# Fitting a nanobody to the loops of an AsmA-like domain

How does a binder grip a surface where hydrophobic side chains, exposed backbone and charges lie side by side? Covering nonpolar patches is favorable, but each polar group buried with them loses its water and needs a new partner. That is the problem posed by the loops of this target, an AsmA-like C-terminal domain-containing protein from Gammaproteobacteria. All structures and binding effects here are computed, not measured.

Target sequence: MGKNLTIQSNYGRYKKPVSDTQIGKQFEGDLDLHEAQDIKLPKTLFVNGNLDLSGSHNVRLPKRLHVAGNLDMSDTMIEELPPRLRVDGDLSLFSTRIHALPKGIRLGAGLDLRASRIMKLPKGLVVPGDLELSGTLIESLPKNLSVGGDLYLGNSELTGLPANLKLGGGLDLSATPVKELPNGLKIGGWLNLVGTSIKCLPKGLSVGEWLDLRAVDIKKLPKDLQVGGDLYLAGTRIKRLPGNIRVGGDIEF

Starting nanobody: EVQLVESGGGLVQPGGSLTLSCAASGSISRFILMAWYRQAPGKKRELVAGITSYSTTFYMDSVKGRFTISRDNAKNSVYLQMNSLRAEDTAVYYCTAVESIWGPGRVNFYWGQGTLVTVSS

Structure prediction before any mutation:
């Protein structure tokens, strides 16, 4: 029994049987293949819109895929991405079996890898939006990782930060085994260190927004700590603040 | 709505042992971290031990080697085994659970009501 594929135009519903010959190398508009089964996509595909593959099963992916909008592959059993992949919008790999990204992947916005099998990211990966890695088995990040928005690594197995991390927003390291941060670390946004194994903060640490140290066994702060917003210290063993510390918001003991 | 109920406190002689328990009203798999804090009379509340959802543990220096934190997801419970107790371990012990919430990087802490441990000869 074959399955009918729903193709949506202008975000409406349009039911149409689909084969390789019915989806050419270019598709104009949003291509809605959610919950579809037994789909064979052409070897080279450009979608000038969103591509929704969420919940689909037994999909033959292109070798070259360009999506001008968002690509949703969430809730699939997909294990491998196209070797040549470009997504100008958000890429969702939520709840997939993906354990690697293709070398040279091009992303225009955010990337969601939660509930995937990801263990490594390619060197020099650029994510212009938010990068969601919370709850993953990631133990390390690649050299020269660039994230334009927030980087979420909470509840992962991360042990340290890479050299030359470029980060435009906040950083969530909560409930990770991270034990130290590099000297001179500057975070333009917020920094969540709740439940890490950190015993001391690095010299030169600068956080543009709030810094959360609750559930961290720390006795002292660096002399030159800069925090643009609130500093959460409740439950730490810190008794005296260094004289050169700067905190723009409240300090909560 | 999360409720944490501690038990197992009491009076014990120096060198003795106690096991504290913390039962959650729902699944503890939703929490990124569970921890024990304590507050001695006239002192600030301080972290004692924590355990992540991946069972990574950490302890304050003065209890390391004497206390062991553990979790049982099937019973929605976290335990603190306290051995070789000393007078300075006298405090009200609080269970806490930490949950990620909506919003950039934010967490909530949930607290139990506490259980008293007294170490006295």
């Amino acid at each position: 029994m074959g399955k009918n594929l729903t193709i949506q135009s202008n975000y409406g519903r349009y039911k149409k049987p689909v084969s390789d010959t019915q989806i050419g190398k270019q598709f104009e508009g949003d291509l809605d293949l959610h919950e579809a089964q037994d789909i064979k996509l052409p070897k080279t595909l450009f979608v000038n819109g969103n591509l929704d593959l969420s919940g689909s099963h037994n999909v033959r992916l292109p070798k070259r895929l360009h999506v001008a909008g968002n690509l949703d592959m969430s809730d699939t059993m997909i294990e491998e991405l196209p070797p040549r992949l470009r997504v100008d919008g958000d890429l969702s790999l939520f709840s997939t079996r993906i354990h690697a990204l293709p070398k040279g992947i091009r992303l225009g916005a955010g990337l969601d890898l939660r509930a995937s099998r990801i263990m490594k990211l390619p060197k020099g990966l650029v994510v212009p939006g938010d990068l969601e890695l919370s709850g993953t088995l990631i133990e390390s990040l690649p050299k020269n990782l660039s994230v334009g928005g927030d980087l979420y690594l909470g509840n992962s197995e991360l042990t340290g930060l890479p050299a030359n991390l470029k980060l435009g927003g906040g950083l969530d390291l909560s409930a990770t085994p991270v034990k130290e941060l590099p000297n001179g670390l500057k975070i333009g946004g917020w920094l969540n260190l709740v439940g890490t194994s950190i015993k001391c903060l690095p010299k030169g640490l600068s956080v543009g927004e709030w810094l959360d140290l609750r559930a961290v066994d720390i006795k002292k702060l660096p002399k030159d700590l800069q925090v643009g917003g609130d500093l959460y210290l409740a439950g730490t063993r810190i008794k005296r603040l260094p004289g050169n510390i700067r905190v723009g918001g409240d300090i909560e003991f | 709505e999360v409720q944490l109920v501690e038990s197992g406190g009491g009076l014990v002689q120096p060198g003795g042992s106690l096991t504290l328990s913390c039962a959650a009203s729902g699944s503890i798999s939703r929490f990124i971290l569970m921890a024990w804090y304590r507050q001695a009379p006239g002192k600030k509340r301080e972290l004692v031990a924590g355990i992540t959802s991946y069972s990574t543990t950490f302890y304050m220096d003065s209890v390391k080697g004497r206390f062991t934190i553990s979790r049982d997801n099937a019973k929605n419970s976290v335990y603190l085994q306290m051995n070789s107790l000393r007078a300075e371990d006298t405090a009200v012990y609080y269970c806490t659970a930490v949950e990620s919430i909506w919003g950039p990087g934010r967490v909530n802490f949930y607290w139990g009501q506490g259980t008293l441990v007294t170490v006295s000869s």

Residues are numbered sequentially along each chain, not by an antibody scheme. Each mutant is built from, and compared with, the best design so far.

## CDR1 and CDR3 against the target loops

Q: What happens when I32V shortens a side chain in the binder's CDR1?

A: The substitution is predicted to be severely damaging. Ile32 rests against target Asn155 and Ala175, whereas the valine mutant cannot be placed reliably. Valine has one carbon fewer, so reach may matter here.

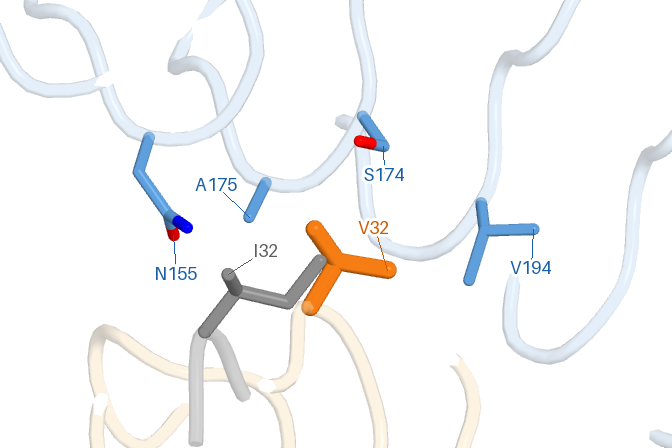
I32V near target Asn155 and Ala175, with the old side chain gray, the new one orange and target residues blue. Here and below, any dashes link polar atoms that lie close in one sampled model; the discussion ignores those that don't recur across predictions.

Q: How does V107H, in CDR3, fare?

A: It is predicted to be very damaging. Binder Val107 only grazes target Asn192, Val194, Asp212 and Arg214, yet histidine leaves no dependable model of the complex. Its polar ring may fit this space poorly.

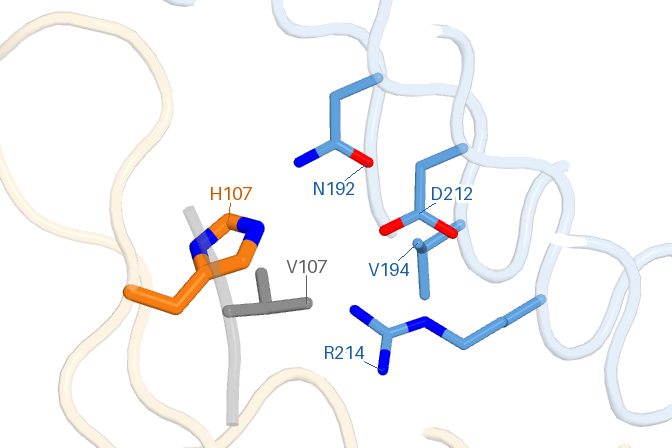
V107H beside target Asn192, Val194, Asp212 and Arg214.

## CDR2 near target Glu157

Q: What does Y54R do in CDR2?

A: Arginine is predicted to be advantageous and is carried forward. Binder Tyr54 hydrogen-bonds to the backbone of target Gly135 and lies against Leu137, Asn155 and Glu157. Arg54 bonds to the backbones of Gly135, Thr136 and Asn155 while still touching Glu157. A positive group with several hydrogen-bond donors plausibly suits exposed carbonyls beside an acid. Elsewhere, binder Leu33 meets target Val194, and binder Ile32 leaves Asn155.

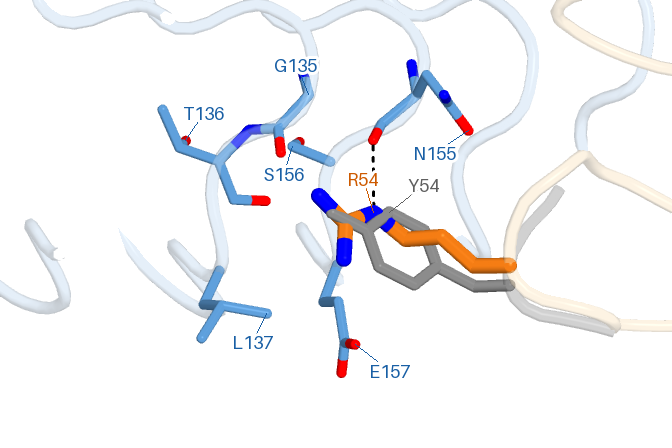
Y54R with target Gly135, Thr136, Asn155 and Glu157.

## CDR3 over target Asn192 and Val194

Q: Suppose G105I adds a side chain to CDR3. What follows?

A: The effect is predicted to be strongly damaging. The backbone of binder Gly105 hydrogen-bonds to target Asn192, but with isoleucine the binding arrangement becomes uncertain. The loop may need glycine's small size or its unusual backbone angles.

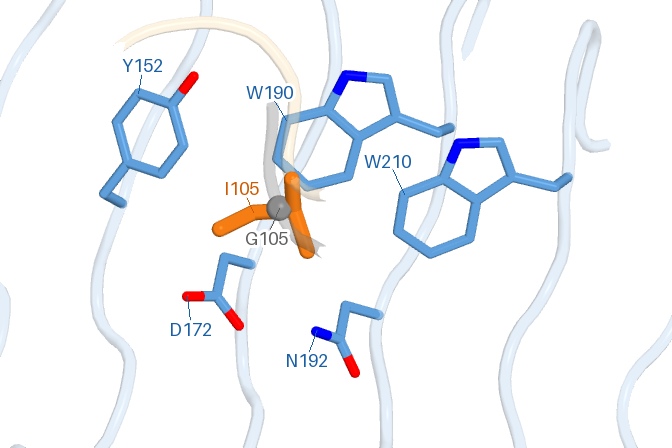
G105I among target Tyr152, Trp190, Asn192 and Trp210.

Q: And V98F, near the base of CDR3?

A: This too is predicted to be highly damaging. Binder Val98 just brushes target Val194, and the mutant yields no trustworthy complex. A large ring might disturb the loop, though the contacts cannot establish that.

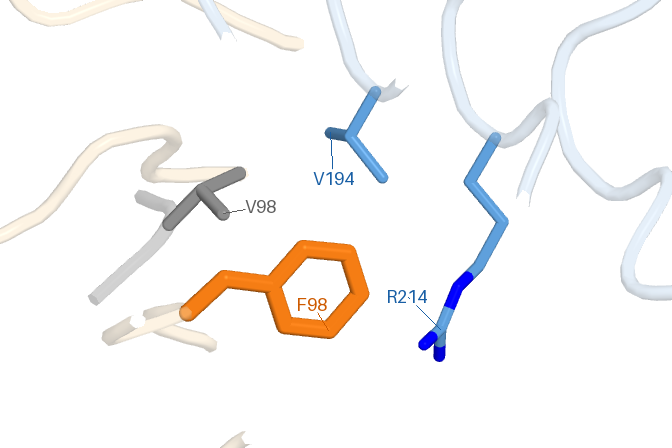
V98F near target Val194 and Arg214.

Q: What comes of introducing a charge with V107D?

A: Aspartate is predicted to be severely damaging. Valine's light contacts give way to a complex that cannot be modelled with confidence. Repulsion from target Asp212 is possible, but poor tolerance of polar groups beside Val194 would account for histidine as well.

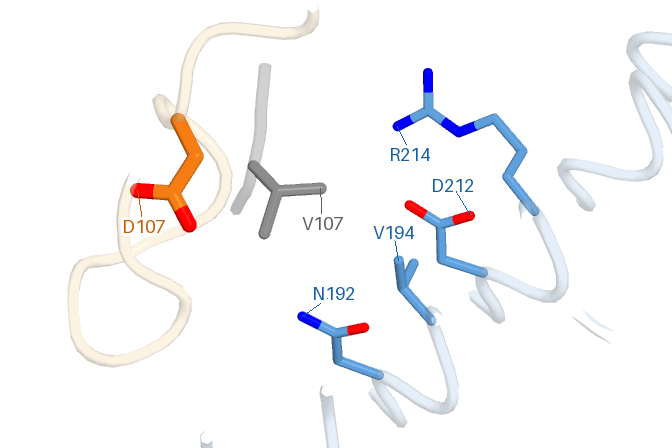
V107D laid onto the earlier design's pose, with target Asn192, Val194, Asp212 and Arg214.

Q: How does V107L compare?

A: Leucine is predicted to be tolerated, with essentially no change, so Val107 stays. Leu107 sits more fully against target Asn192 and Val194. Binder Ile32 regains Asn155, while binder Leu33 loses Val194. Staying aliphatic probably distinguishes leucine from histidine and aspartate.

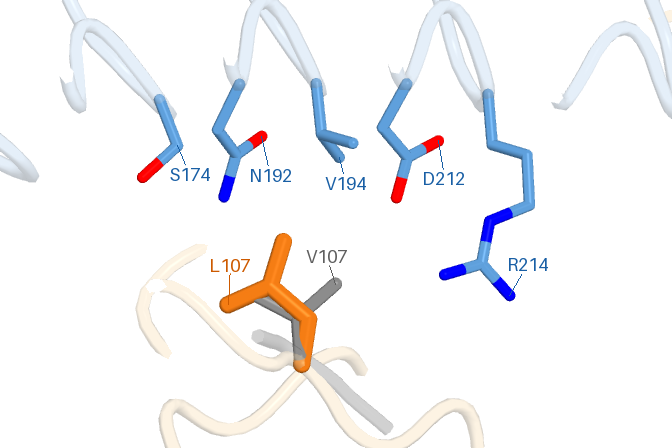
V107L with target Asn192, Val194, Asp212 and Arg214.

## CDR2 at target Gly195

Q: What if F58I trades a ring for a branched side chain?

A: The substitution is predicted to be strongly advantageous, and it joins Y54R in the best design so far. Both side chains lie against target Gly195, so the visible differences are elsewhere. Binder Ile32 recovers target Asn155, binder Leu33 shifts from Val194 to Gly195, and the backbone of binder Tyr59 gains a hydrogen bond to target Lys199. The smaller residue may let its neighbors settle closer.

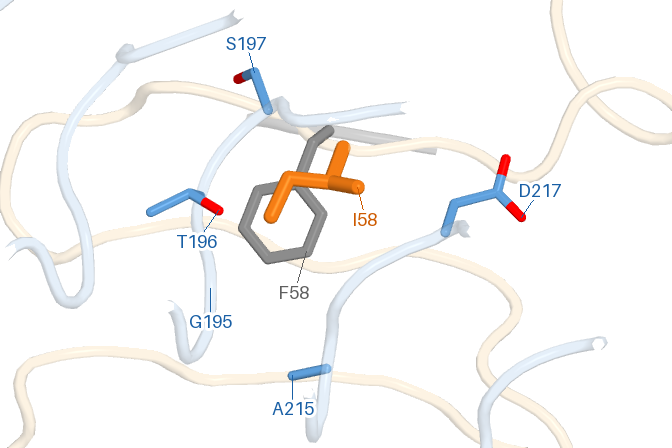
F58I beside target Gly195, Thr196 and Ser197.

## CDR3 along target Val194, Trp210 and Arg214

Q: With Ile58 in place, what does V107L do?

A: Now it is predicted to be damaging, and valine remains. Binder Val107 contacts target Val194; leucine adds Asn192, but binder Thr56 loses target Pro177. Perhaps the adjusted interface has less room for leucine. A substitution's effect can depend on the rest of the design.

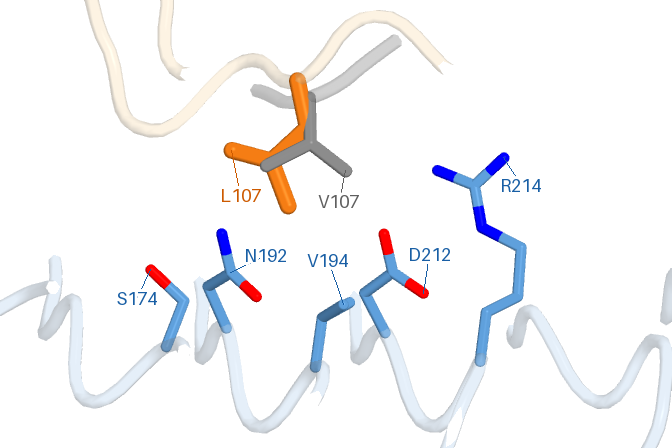
V107L near target Ser174, Asn192 and Val194.

Q: What about R106H, next door?

A: Histidine is predicted to be damaging. Binder Arg106 lies against target Trp210 and hydrogen-bonds to Tyr232. His106 touches both rings and bonds to Trp210 instead. Arginine's reach and positive charge may suit this aromatic pair better.

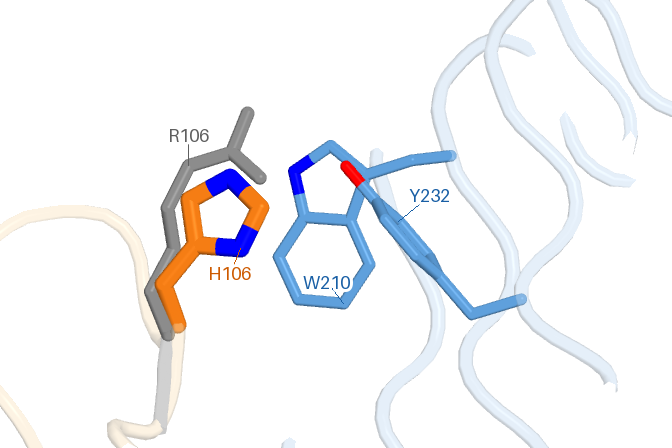
R106H with target Trp210 and Tyr232.

Q: How does CDR3 respond to F109L?

A: The change is predicted to be very damaging. Binder Phe109 spans target Val194, Arg214 and Ala215, while the leucine mutant has no reliable placement. Hydrophobicity alone appears insufficient here.

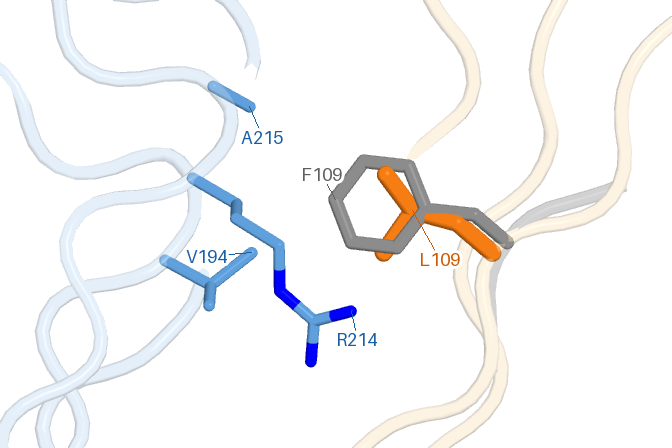
F109L facing target Val194, Arg214 and Ala215.

## CDR2 at target Gly135 and Asn155

Q: What happens when R54L makes this CDR2 position nonpolar?

A: Leucine is predicted to be strongly damaging. In the best design so far, Arg54 bonds to the backbones of target Gly135 and Asn155 and forms a salt bridge with Glu157. Leu54 merely rests against Asn155 and Ser156, and binder Ile32 loses Asn155. Together with the tyrosine comparison, this suggests that the site rewards hydrogen-bond donors and positive charge.

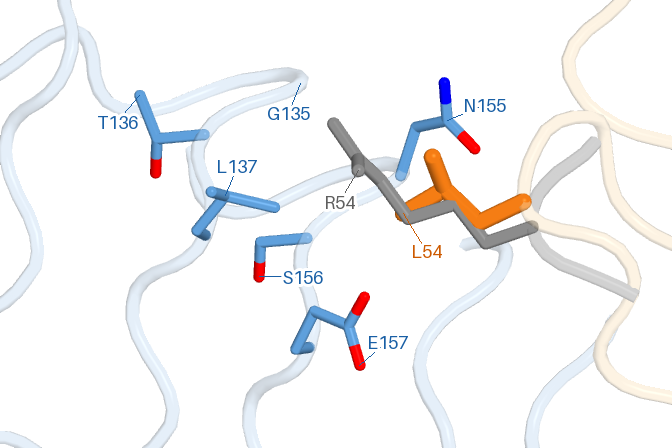
R54L with target Gly135, Asn155, Ser156 and Glu157.

## The flank and tip of CDR3

Q: Where does F109I leave the design?

A: It is predicted to be severely damaging. The ring that covers target Val194, Arg214 and Ala215 is gone, and no convincing complex emerges. Since leucine fares similarly, the broad, flat face of binder Phe109 is probably what matters.

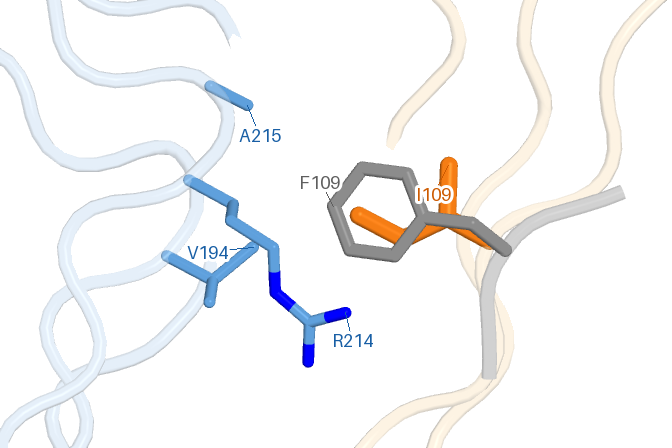
F109I beside target Val194, Arg214 and Ala215.

Q: What is the effect of P104S at the loop's tip?

A: Serine is predicted to be advantageous and is kept. Both residues only skim target Tyr152, Trp190 and Trp210, and binder Thr56 loses target Pro177, so the contacts do not explain the gain. Releasing proline's constraint on the backbone is one possibility.

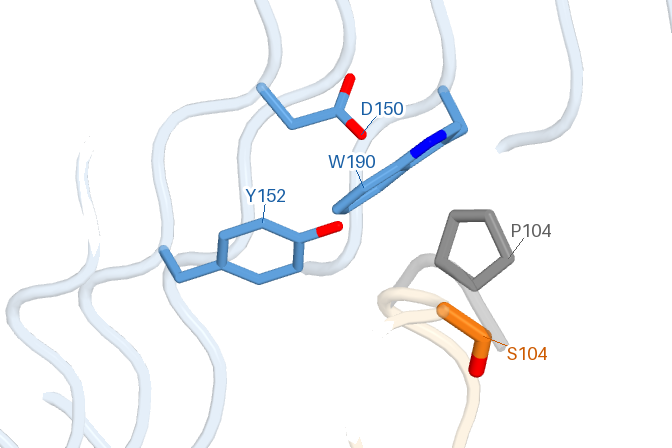
P104S near target Asp150, Tyr152 and Trp190.

## The whole interface

The best design overall carries Y54R, F58I and P104S. It is predicted to be far better than the starting nanobody, and its interface is modelled with confidence.

Final sequence: EVQLVESGGGLVQPGGSLTLSCAASGSISRFILMAWYRQAPGKKRELVAGITSRSTTIYMDSVKGRFTISRDNAKNSVYLQMNSLRAEDTAVYYCTAVESIWGSGRVNFYWGQGTLVTVSS

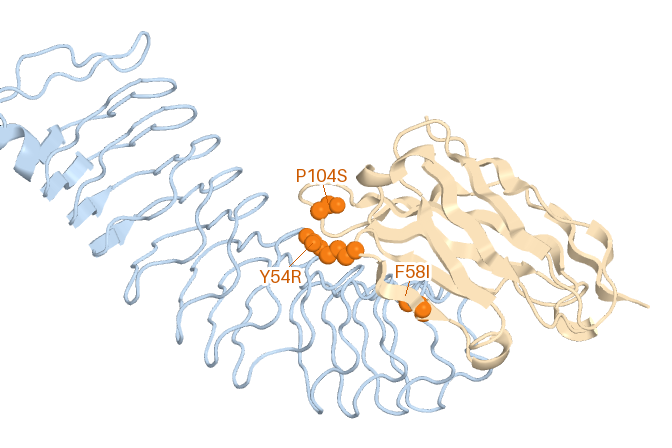
The final complex, with the target pale blue, the binder pale orange and the side chains changed by Y54R, F58I and P104S as orange spheres.

What does this target want from a binder? In CDR2, the predictions favor a positive hydrogen-bond donor, Arg54, facing target Glu157 and nearby backbone, and a compact hydrophobic residue, Ile58, against target Gly195. In CDR1, they favor the full length of Ile32. In CDR3, they favor Ser104 and Gly105 at the tip, Arg106 against target Trp210 and Tyr232, small aliphatic residues at 98 and 107, and the aromatic Phe109 over target Val194 and Arg214.

Other modelled contacts persist, though no mutant tests them. Binder Tyr37 and Leu47 hydrogen-bond to the backbones of target Ala215 and Gly235, respectively. Binder Ser53 bonds to target Asn155, and binder Asp61 pairs with target Lys199 and Arg237.

The predictions argue against bulk at binder positions 98 and 105, histidine at 106, polar residues at 107, valine at 32, and aliphatic replacements for Arg54 or Phe109.